**Mutations in a 90-residue minibinder modelled against a GST C-terminal domain-containing protein from Alphaproteobacteria**

The binder covered a helical face of the target that was rich in arginine, with a few acidic side chains among them and a smaller hydrophobic patch to one side. The target was a GST C-terminal domain-containing protein from Alphaproteobacteria, and the sequence used may be one domain of it. Every structure and every effect on binding described here was computed, and none was measured.

Target sequence: MLPADARLRARARETSRFHDTRLEPLLRGCFAHVAPATRDLEIVSANLSLLEKRLGQLALMVAPSPLLFGDQLTITDCGFVPSFALMKTLSGVFDFDLKMPQKLADYESALTAHPSVAAHNTAYYAALEAWVASKFA

Starting binder sequence: SNEVLKEFKKLLKKLIKRIEKDYKDEKKRKEIIKLAKKIKKFVDENSEEFEKNGLDWGEIESALEFVAILLTTDDWEDAKEALEELKEVV

Predicted structure:
């Protein structure tokens, strides 16, 4: 559900565009590197370091309370659900200590605790685990 | 009735040129950031004219917010690229 206020709608679009164009591609750029045989750690490190910078920029753009636009889950929040899962999964695969601004760590906690997200994430993390395992076989 | 749009395009070109010329001068970076914020205010104040001309005000405002953040975090090449993309849409 999108915010009803025109200013909030502009903020929601801005945040989604930032996510889709500046955050998510850095995660996707690591996919080819999950398999050890095709892994280039310099490219992975560059992508994840830039992701840290982009998370710092996101922290300047948003003021979650506790979700992006209050207590109710919106479409804008939903875009971050797979990206947070990938950040956790890929950081583990590459043994990378991804620094997350506290504001966004708190947001992630609130988002993943939301009942609709928690119900979705069980299956999603299982699929990510299977996907990673398939790259090590 | 595209006087607002002509002024906006002029301001975008000016910002791009200021970035290209003055990016490395720390004192002038503050002027560049101030110009970016002025352009965002111009867009905020003229939302109806942007919509009247078939432009998505929300997308333009979001792009300028992003540019301002990039300039603040010293991502000048990314900021210039975002501005060039915006110029192509307008």
């Amino acid at each position: 559900m999108l915010p009803a206020d025109a200013r909030l709608r502009a903020r929601a679009r801005e945040t989604s565009r930032f996510h889709d164009t500046r955050l998510e591609p850095l995660l996707r750029g690591c996919f080819a590197h999950v398999a050890p045989a095709t892994r280039d750690l310099e490219i992975v490190s560059a992508n994840l370091s830039l992701l840290e910078k982009r998370l710092g920029q996101l922290a300047l753009m948003v003021a979650p309370s506790p979700l992006l636009f209050g207590d109710q889950l919106t479409i804008t929040d939903c875009g971050f659900v797979p990206s947070f899962a990938l950040m956790k999964t890929l950081s583990g695969v590459f043994d990378f200590d991804l620094k997350m601004p506290q504001k966004l760590a708190d947001y992630e906690s609130a988002l993943t605790a939301h009942p609709s997200v928690a119900a979705h994430n069980t299956a999603y993390y299982a699929a990510l685990e299977a996907w990673v395992a398939s790259k090590f076989a | 009735s595209n006087e607002v749009l002509k002024e906006f395009k002029k301001l975008l070109k000016k910002l791009i040129k200021r970035i290209e010329k003055d990016y490395k001068d720390e004192k002038k970076r503050k002027e560049i950031i101030k110009l970016a914020k002025k352009i965002k205010k111009f867009v905020d104040e003229n939302s109806e004219e942007f919509e009247k001309n078939g432009l998505d005000w929300g997308e333009i405002e979001s792009a300028l917010e992003f540019v301002a953040i990039l300039l603040t975090t010293d991502d000048w090449e990314d900021a210039k690229e975002a501005l060039e993309e915006l110029k192509e849409v307008v």

On the target, the face was formed by helical residues. P3, A6, R7, A10, R11, R13, E14, T15, R17, F18 and R22 lay near the start of the chain, and K53, R54, Q57, L60 and M61 lay further along. The model did not settle on a placement for the starting binder, so its contacts could not be read. Each mutation below was made in the parent sequence, meaning the best design up to that point, and was kept only if the prediction improved on that parent.

1. The first mutant carried D78S, in helix 4 of the binder, and the modelled interface improved. The contacts of D78 were unknown, because the starting design had no settled placement. In the mutant, S78 formed a hydrogen bond with the target's R22. An acid might have been expected to suit an arginine at least as well, so the contacts do not explain the gain. S78 was carried into the parent sequence.

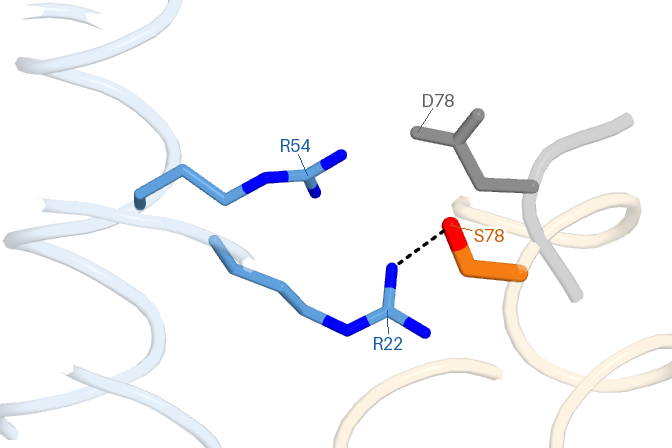
Close-up of D78S, with the old side chain in gray, the new one in orange and the target's R22 and R54 in blue. In every panel, a dashed line is a polar contact in that particular model; the text follows the consensus of the predictions, so the two can differ.

2. Mutation E65G, in helix 3 of the binder, was predicted to destabilize the complex strongly. In the parent sequence, E65 lay against the target's R11. With G65 the model no longer gave a settled placement, so no new contacts could be read. The likely reason is the loss of an acidic side chain beside an arginine. The parent kept E65.

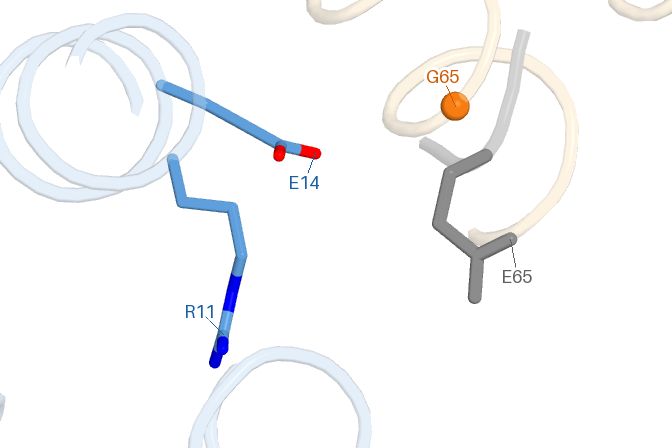
Close-up of E65G, with R11 and E14 of the target.

3. With S62Y, also in helix 3, the modelled interface deteriorated. S62 had touched A10 of the target and formed a hydrogen bond with R11. Y62 instead lay against R11 and E14, while three neighboring contacts disappeared: the salt bridge from E61 to R11, the contact of E65 with R11, and that of F66 with R22. Tyrosine was perhaps too bulky to fit here without disturbing its neighbors. S62 was retained.

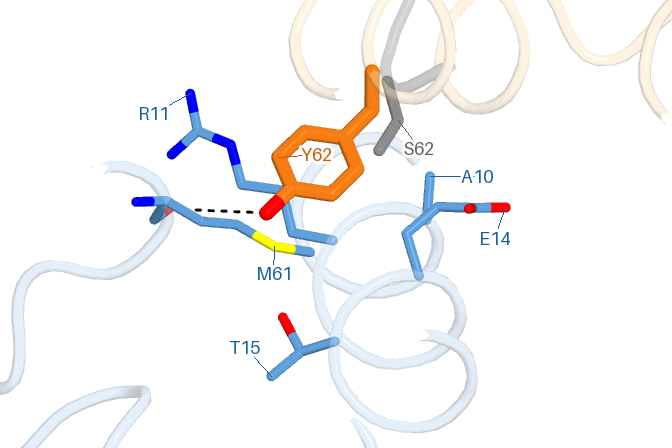
Close-up of S62Y, with A10, R11, E14, T15 and M61 of the target.

4. Mutation W57V, at the beginning of helix 3, caused a large predicted loss of stability in the complex. The parent's W57 had covered P3 and R7 of the target, whereas the valine mutant had no settled placement to inspect. Valine is much smaller than tryptophan and probably could not cover the same surface. W57 stayed in the parent.

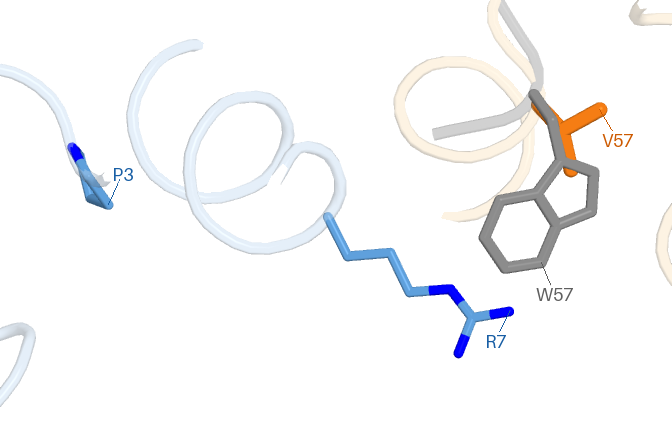
Close-up of W57V, with P3 and R7 of the target.

5. Mutant E61F, altered in the middle of helix 3, had a deteriorated modelled interface. E61 had touched R7 and formed salt bridges with both R7 and R11. F61 kept the contact with R7 but could form neither salt bridge. Elsewhere, D44 gained a salt bridge with R7, and E65 exchanged its looser contact with R11 for a salt bridge. E59 lost its contact with A10, and S62 its hydrogen bond with R11. The removal of a negative charge from between two arginines probably outweighed the gains. The mutation was not kept.

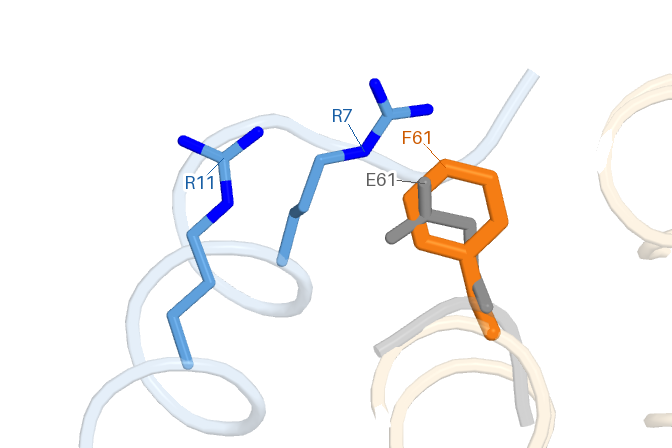
Close-up of E61F, with R7 and R11 of the target.

6. Mutation S62I was predicted to stabilize the complex. S62 had touched A10 and formed a hydrogen bond with R11; I62 gave up that hydrogen bond but lay against A10, R11 and E14. Around it, E65 now formed a salt bridge with R11, and L70 reached Q57 and M61 of the target. The salt bridge from E61 to R11 and the contact of F66 with F18 were lost. A medium-sized hydrophobic side chain probably filled this position better than serine. I62 joined S78 in the parent sequence.

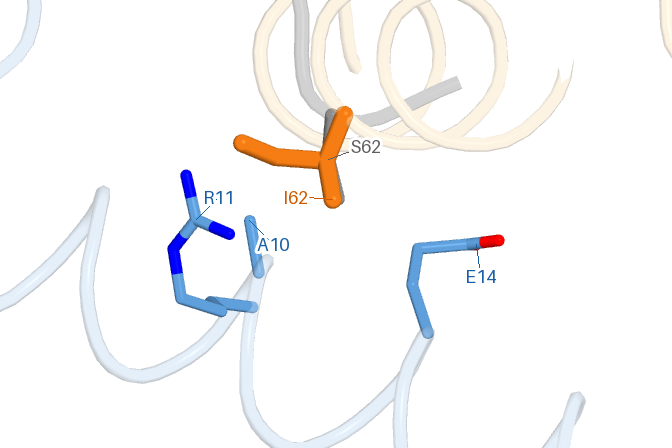
Close-up of S62I, with A10, R11 and E14 of the target.

7. When E59Y was introduced near the start of helix 3, the modelled interface deteriorated. E59 had touched A10 and R13 and formed a salt bridge with R13, although it also sat close to E14, which carries the same charge. Y59 touched only E14. D44 gained a salt bridge with R7, but this did not rescue the mutant. The loss of the charge pairing with R13 is the likeliest cause. E59 remained in the parent.

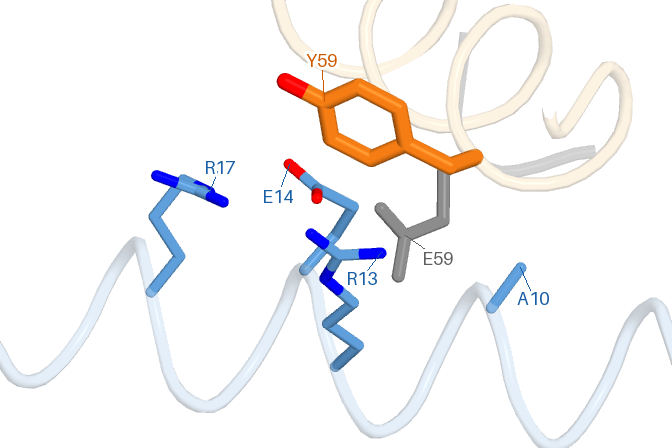
Close-up of E59Y, with A10, R13, E14 and R17 of the target.

8. Mutation E65F was predicted to destabilize the complex by a wide margin. E65 formed a salt bridge with R11 in the parent sequence. F65 made only faint contact with R11, L60 and M61, and two distant contacts, W57 with M1 and D75 with K53, were lost as well. An uncharged ring could not replace the charge pairing, which probably accounts for the result. E65 was kept.

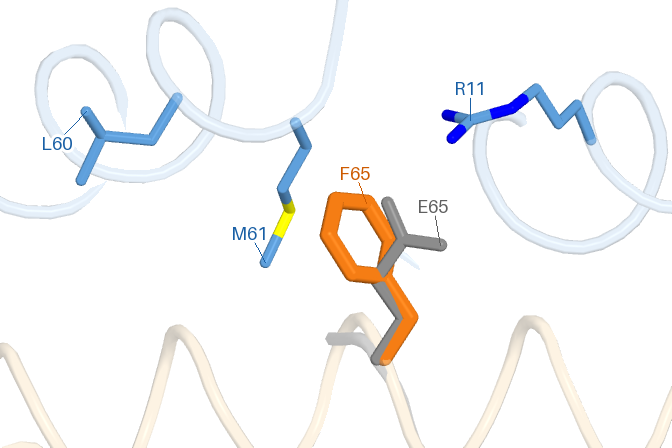
Close-up of E65F, with R11, L60 and M61 of the target.

9. For mutant E65T, the modelled interface deteriorated greatly. The salt bridge between E65 and R11 vanished, and T65 made no lasting contact with the target. Threonine is both shorter than glutamate and uncharged, so it was probably unable to hold the arginine. The parent sequence did not change.

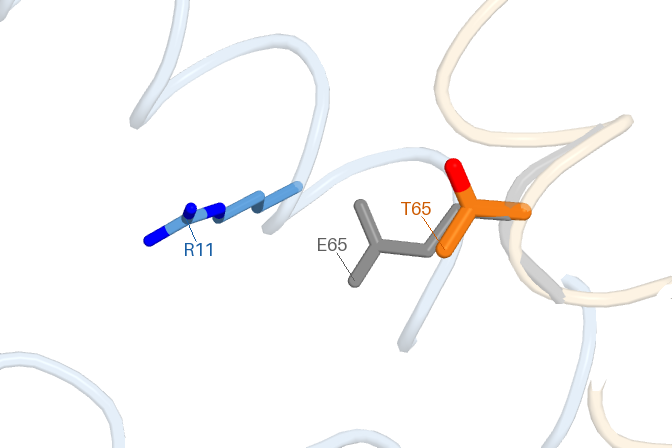
Close-up of E65T, with R11 of the target.

10. Mutation E65Q was predicted to destabilize the complex, though less severely than phenylalanine or threonine at the same position. Q65 still reached R11, with a hydrogen bond where E65 had formed a salt bridge. Since glutamine is close to glutamate in size but neutral, the missing charge itself probably mattered. Glutamate was again retained.

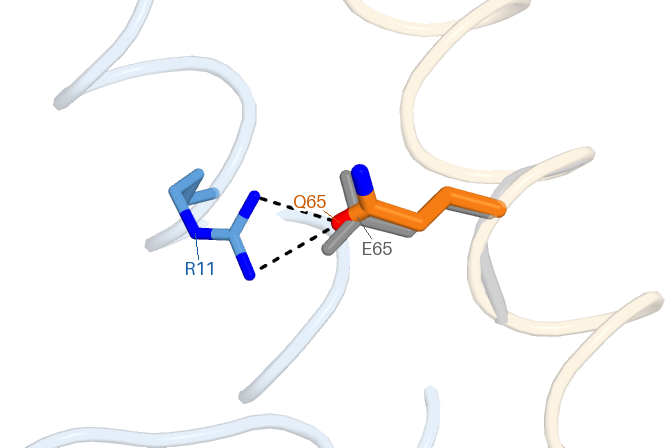
Close-up of E65Q, with R11 of the target.

11. Mutation F66M, in the second half of helix 3, led to a deteriorated modelled interface. F66 had touched E14 and M61, and M66 touched the same two residues. The one recorded loss was the contact between L70 and M61. The contacts therefore explain little, although the loss of the aromatic ring may have contributed. F66 stayed.

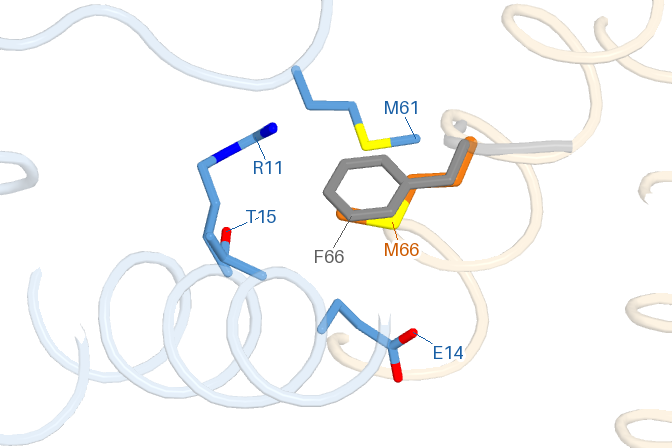
Close-up of F66M, with R11, E14, T15 and M61 of the target.

12. Mutation G58A, beside W57 in helix 3, was predicted to stabilize the complex strongly. G58 had made only marginal contact with L2 and A10, while A58 lay against A6. The neighboring W57 moved from M1 and L2 to P3 and R7, and D44 gained a salt bridge with R7. Alanine favors a helix more than glycine does, which may have steadied this end of the helix. A58 was added to the parent sequence, alongside I62 and S78.

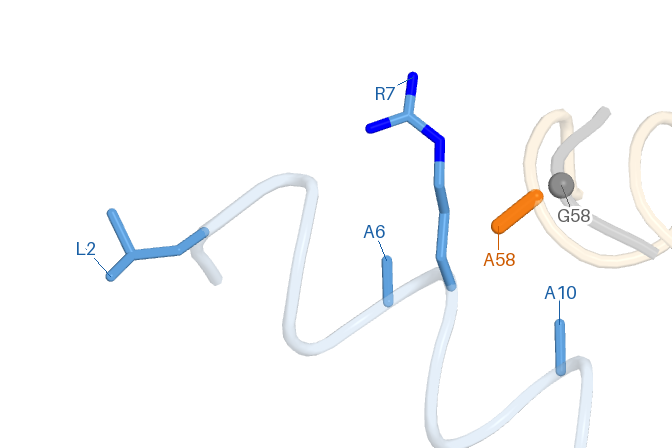
Close-up of G58A, with L2, A6, R7 and A10 of the target.

13. In mutant F66L, the modelled interface deteriorated. F66 had touched E14, T15 and M61; L66 kept M61, gained F18 and lost the other two. I69 picked up a contact with Q57, but L70 lost its contact with M61. Leucine is hydrophobic but not aromatic, and its smaller surface probably covered this area less well. The parent retained F66.

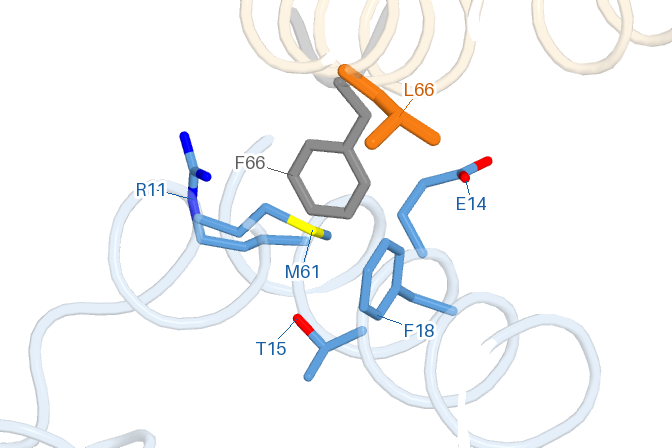
Close-up of F66L, with R11, E14, T15, F18 and M61 of the target.

14. Mutation E65Y produced a large predicted loss of stability. The salt bridge with R11 gave way to slight contact with R11 and L60. The backbone of D74 gained a hydrogen bond to K53, and E85 gained a salt bridge with R22. Against this, D44 lost its salt bridge with R7, and W57 its contacts with P3 and R7. As with the other replacements here, the absence of a negative charge facing R11 is the probable cause. E65 was left in place.

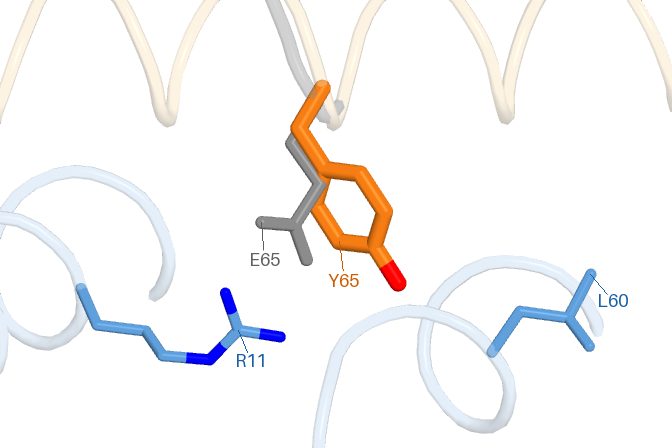
Close-up of E65Y, with R11 and L60 of the target.

15. Mutation W57F was predicted to destabilize the complex. W57 had covered P3 and R7, whereas F57 made only weak contact with R7 and none with P3. Phenylalanine is aromatic but smaller than tryptophan, so it probably covered too little of this surface. The parent kept W57.

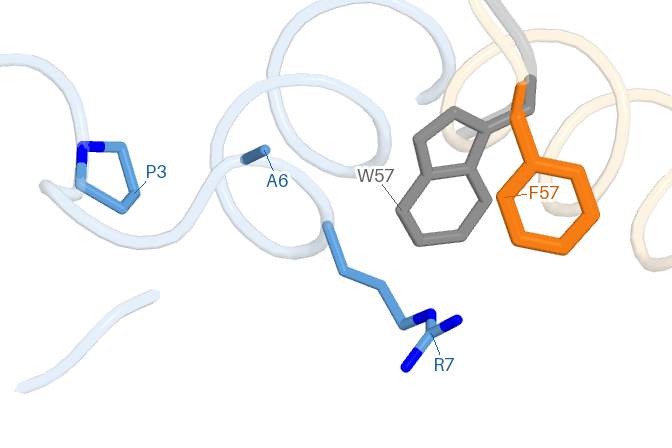
Close-up of W57F, with P3, A6 and R7 of the target.

16. With E65K, the modelled interface deteriorated greatly. The salt bridge between E65 and R11 was lost, and K65 held no stable contact with the target. Lysine and arginine are both positively charged, so repulsion probably added to the loss of the pairing. The mutation was not carried forward.

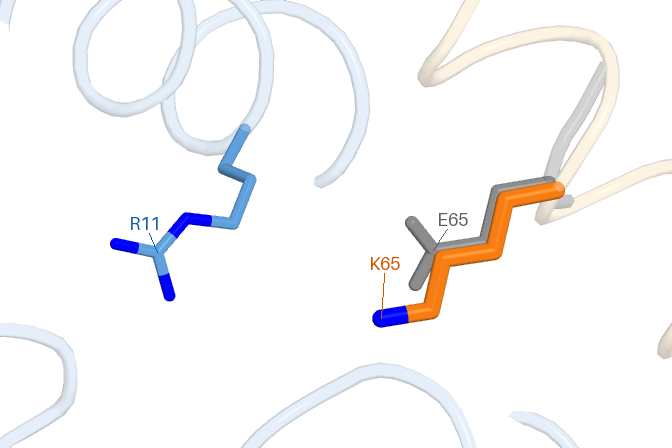
Close-up of E65K, with R11 of the target.

The best design overall was therefore the parent sequence carrying D78S, S62I and G58A. It was predicted to be far better than the starting binder, and the model placed it with confidence.

Final binder sequence: SNEVLKEFKKLLKKLIKRIEKDYKDEKKRKEIIKLAKKIKKFVDENSEEFEKNGLDWAEIEIALEFVAILLTTDDWESAKEALEELKEVV

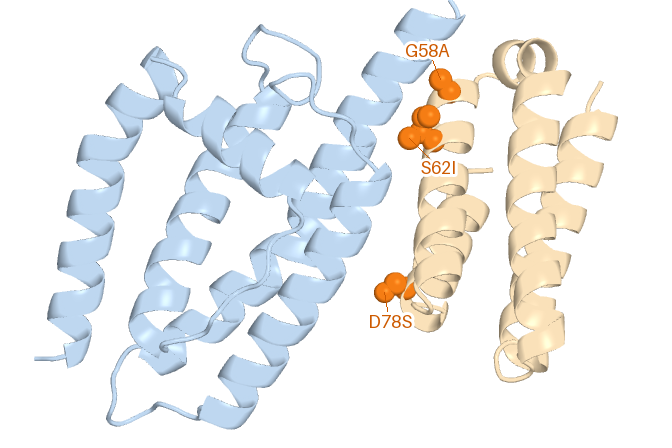
The whole final complex, with the target in pale blue, the binder in pale orange and the side chains that differ from the start shown as orange spheres.

The predictions favored a binder that laid one helix, from W57 to T73, along the target's arginine-rich face. Acidic side chains were favored where arginines lay opposite. E65 faced R11, and all six replacements tried there were predicted to be worse, with neutral glutamine the least damaging. E59 opposite R13 and E61 opposite R7 each outperformed the one aromatic residue tried in their place. In the final model, D44, D56, D75 and E81 also paired with arginines, but these positions were not tested.

Between the charges, the target favored well-fitted hydrophobic side chains. Position 57 called for tryptophan over P3 and R7, since phenylalanine and valine both fell short. Position 66 favored phenylalanine over leucine or methionine, for reasons the contacts only partly showed. At position 62 isoleucine was preferred to serine, and serine to tyrosine, which suggests a limit on size. Alanine was better than glycine at position 58. Serine was better than aspartate at position 78, although that preference remained unexplained and no other residue was tried.

The changes to avoid, according to the predictions, were the removal or reversal of negative charge opposite R11, the trimming of the large aromatic residues at 57 and 66, and an oversized side chain at 62.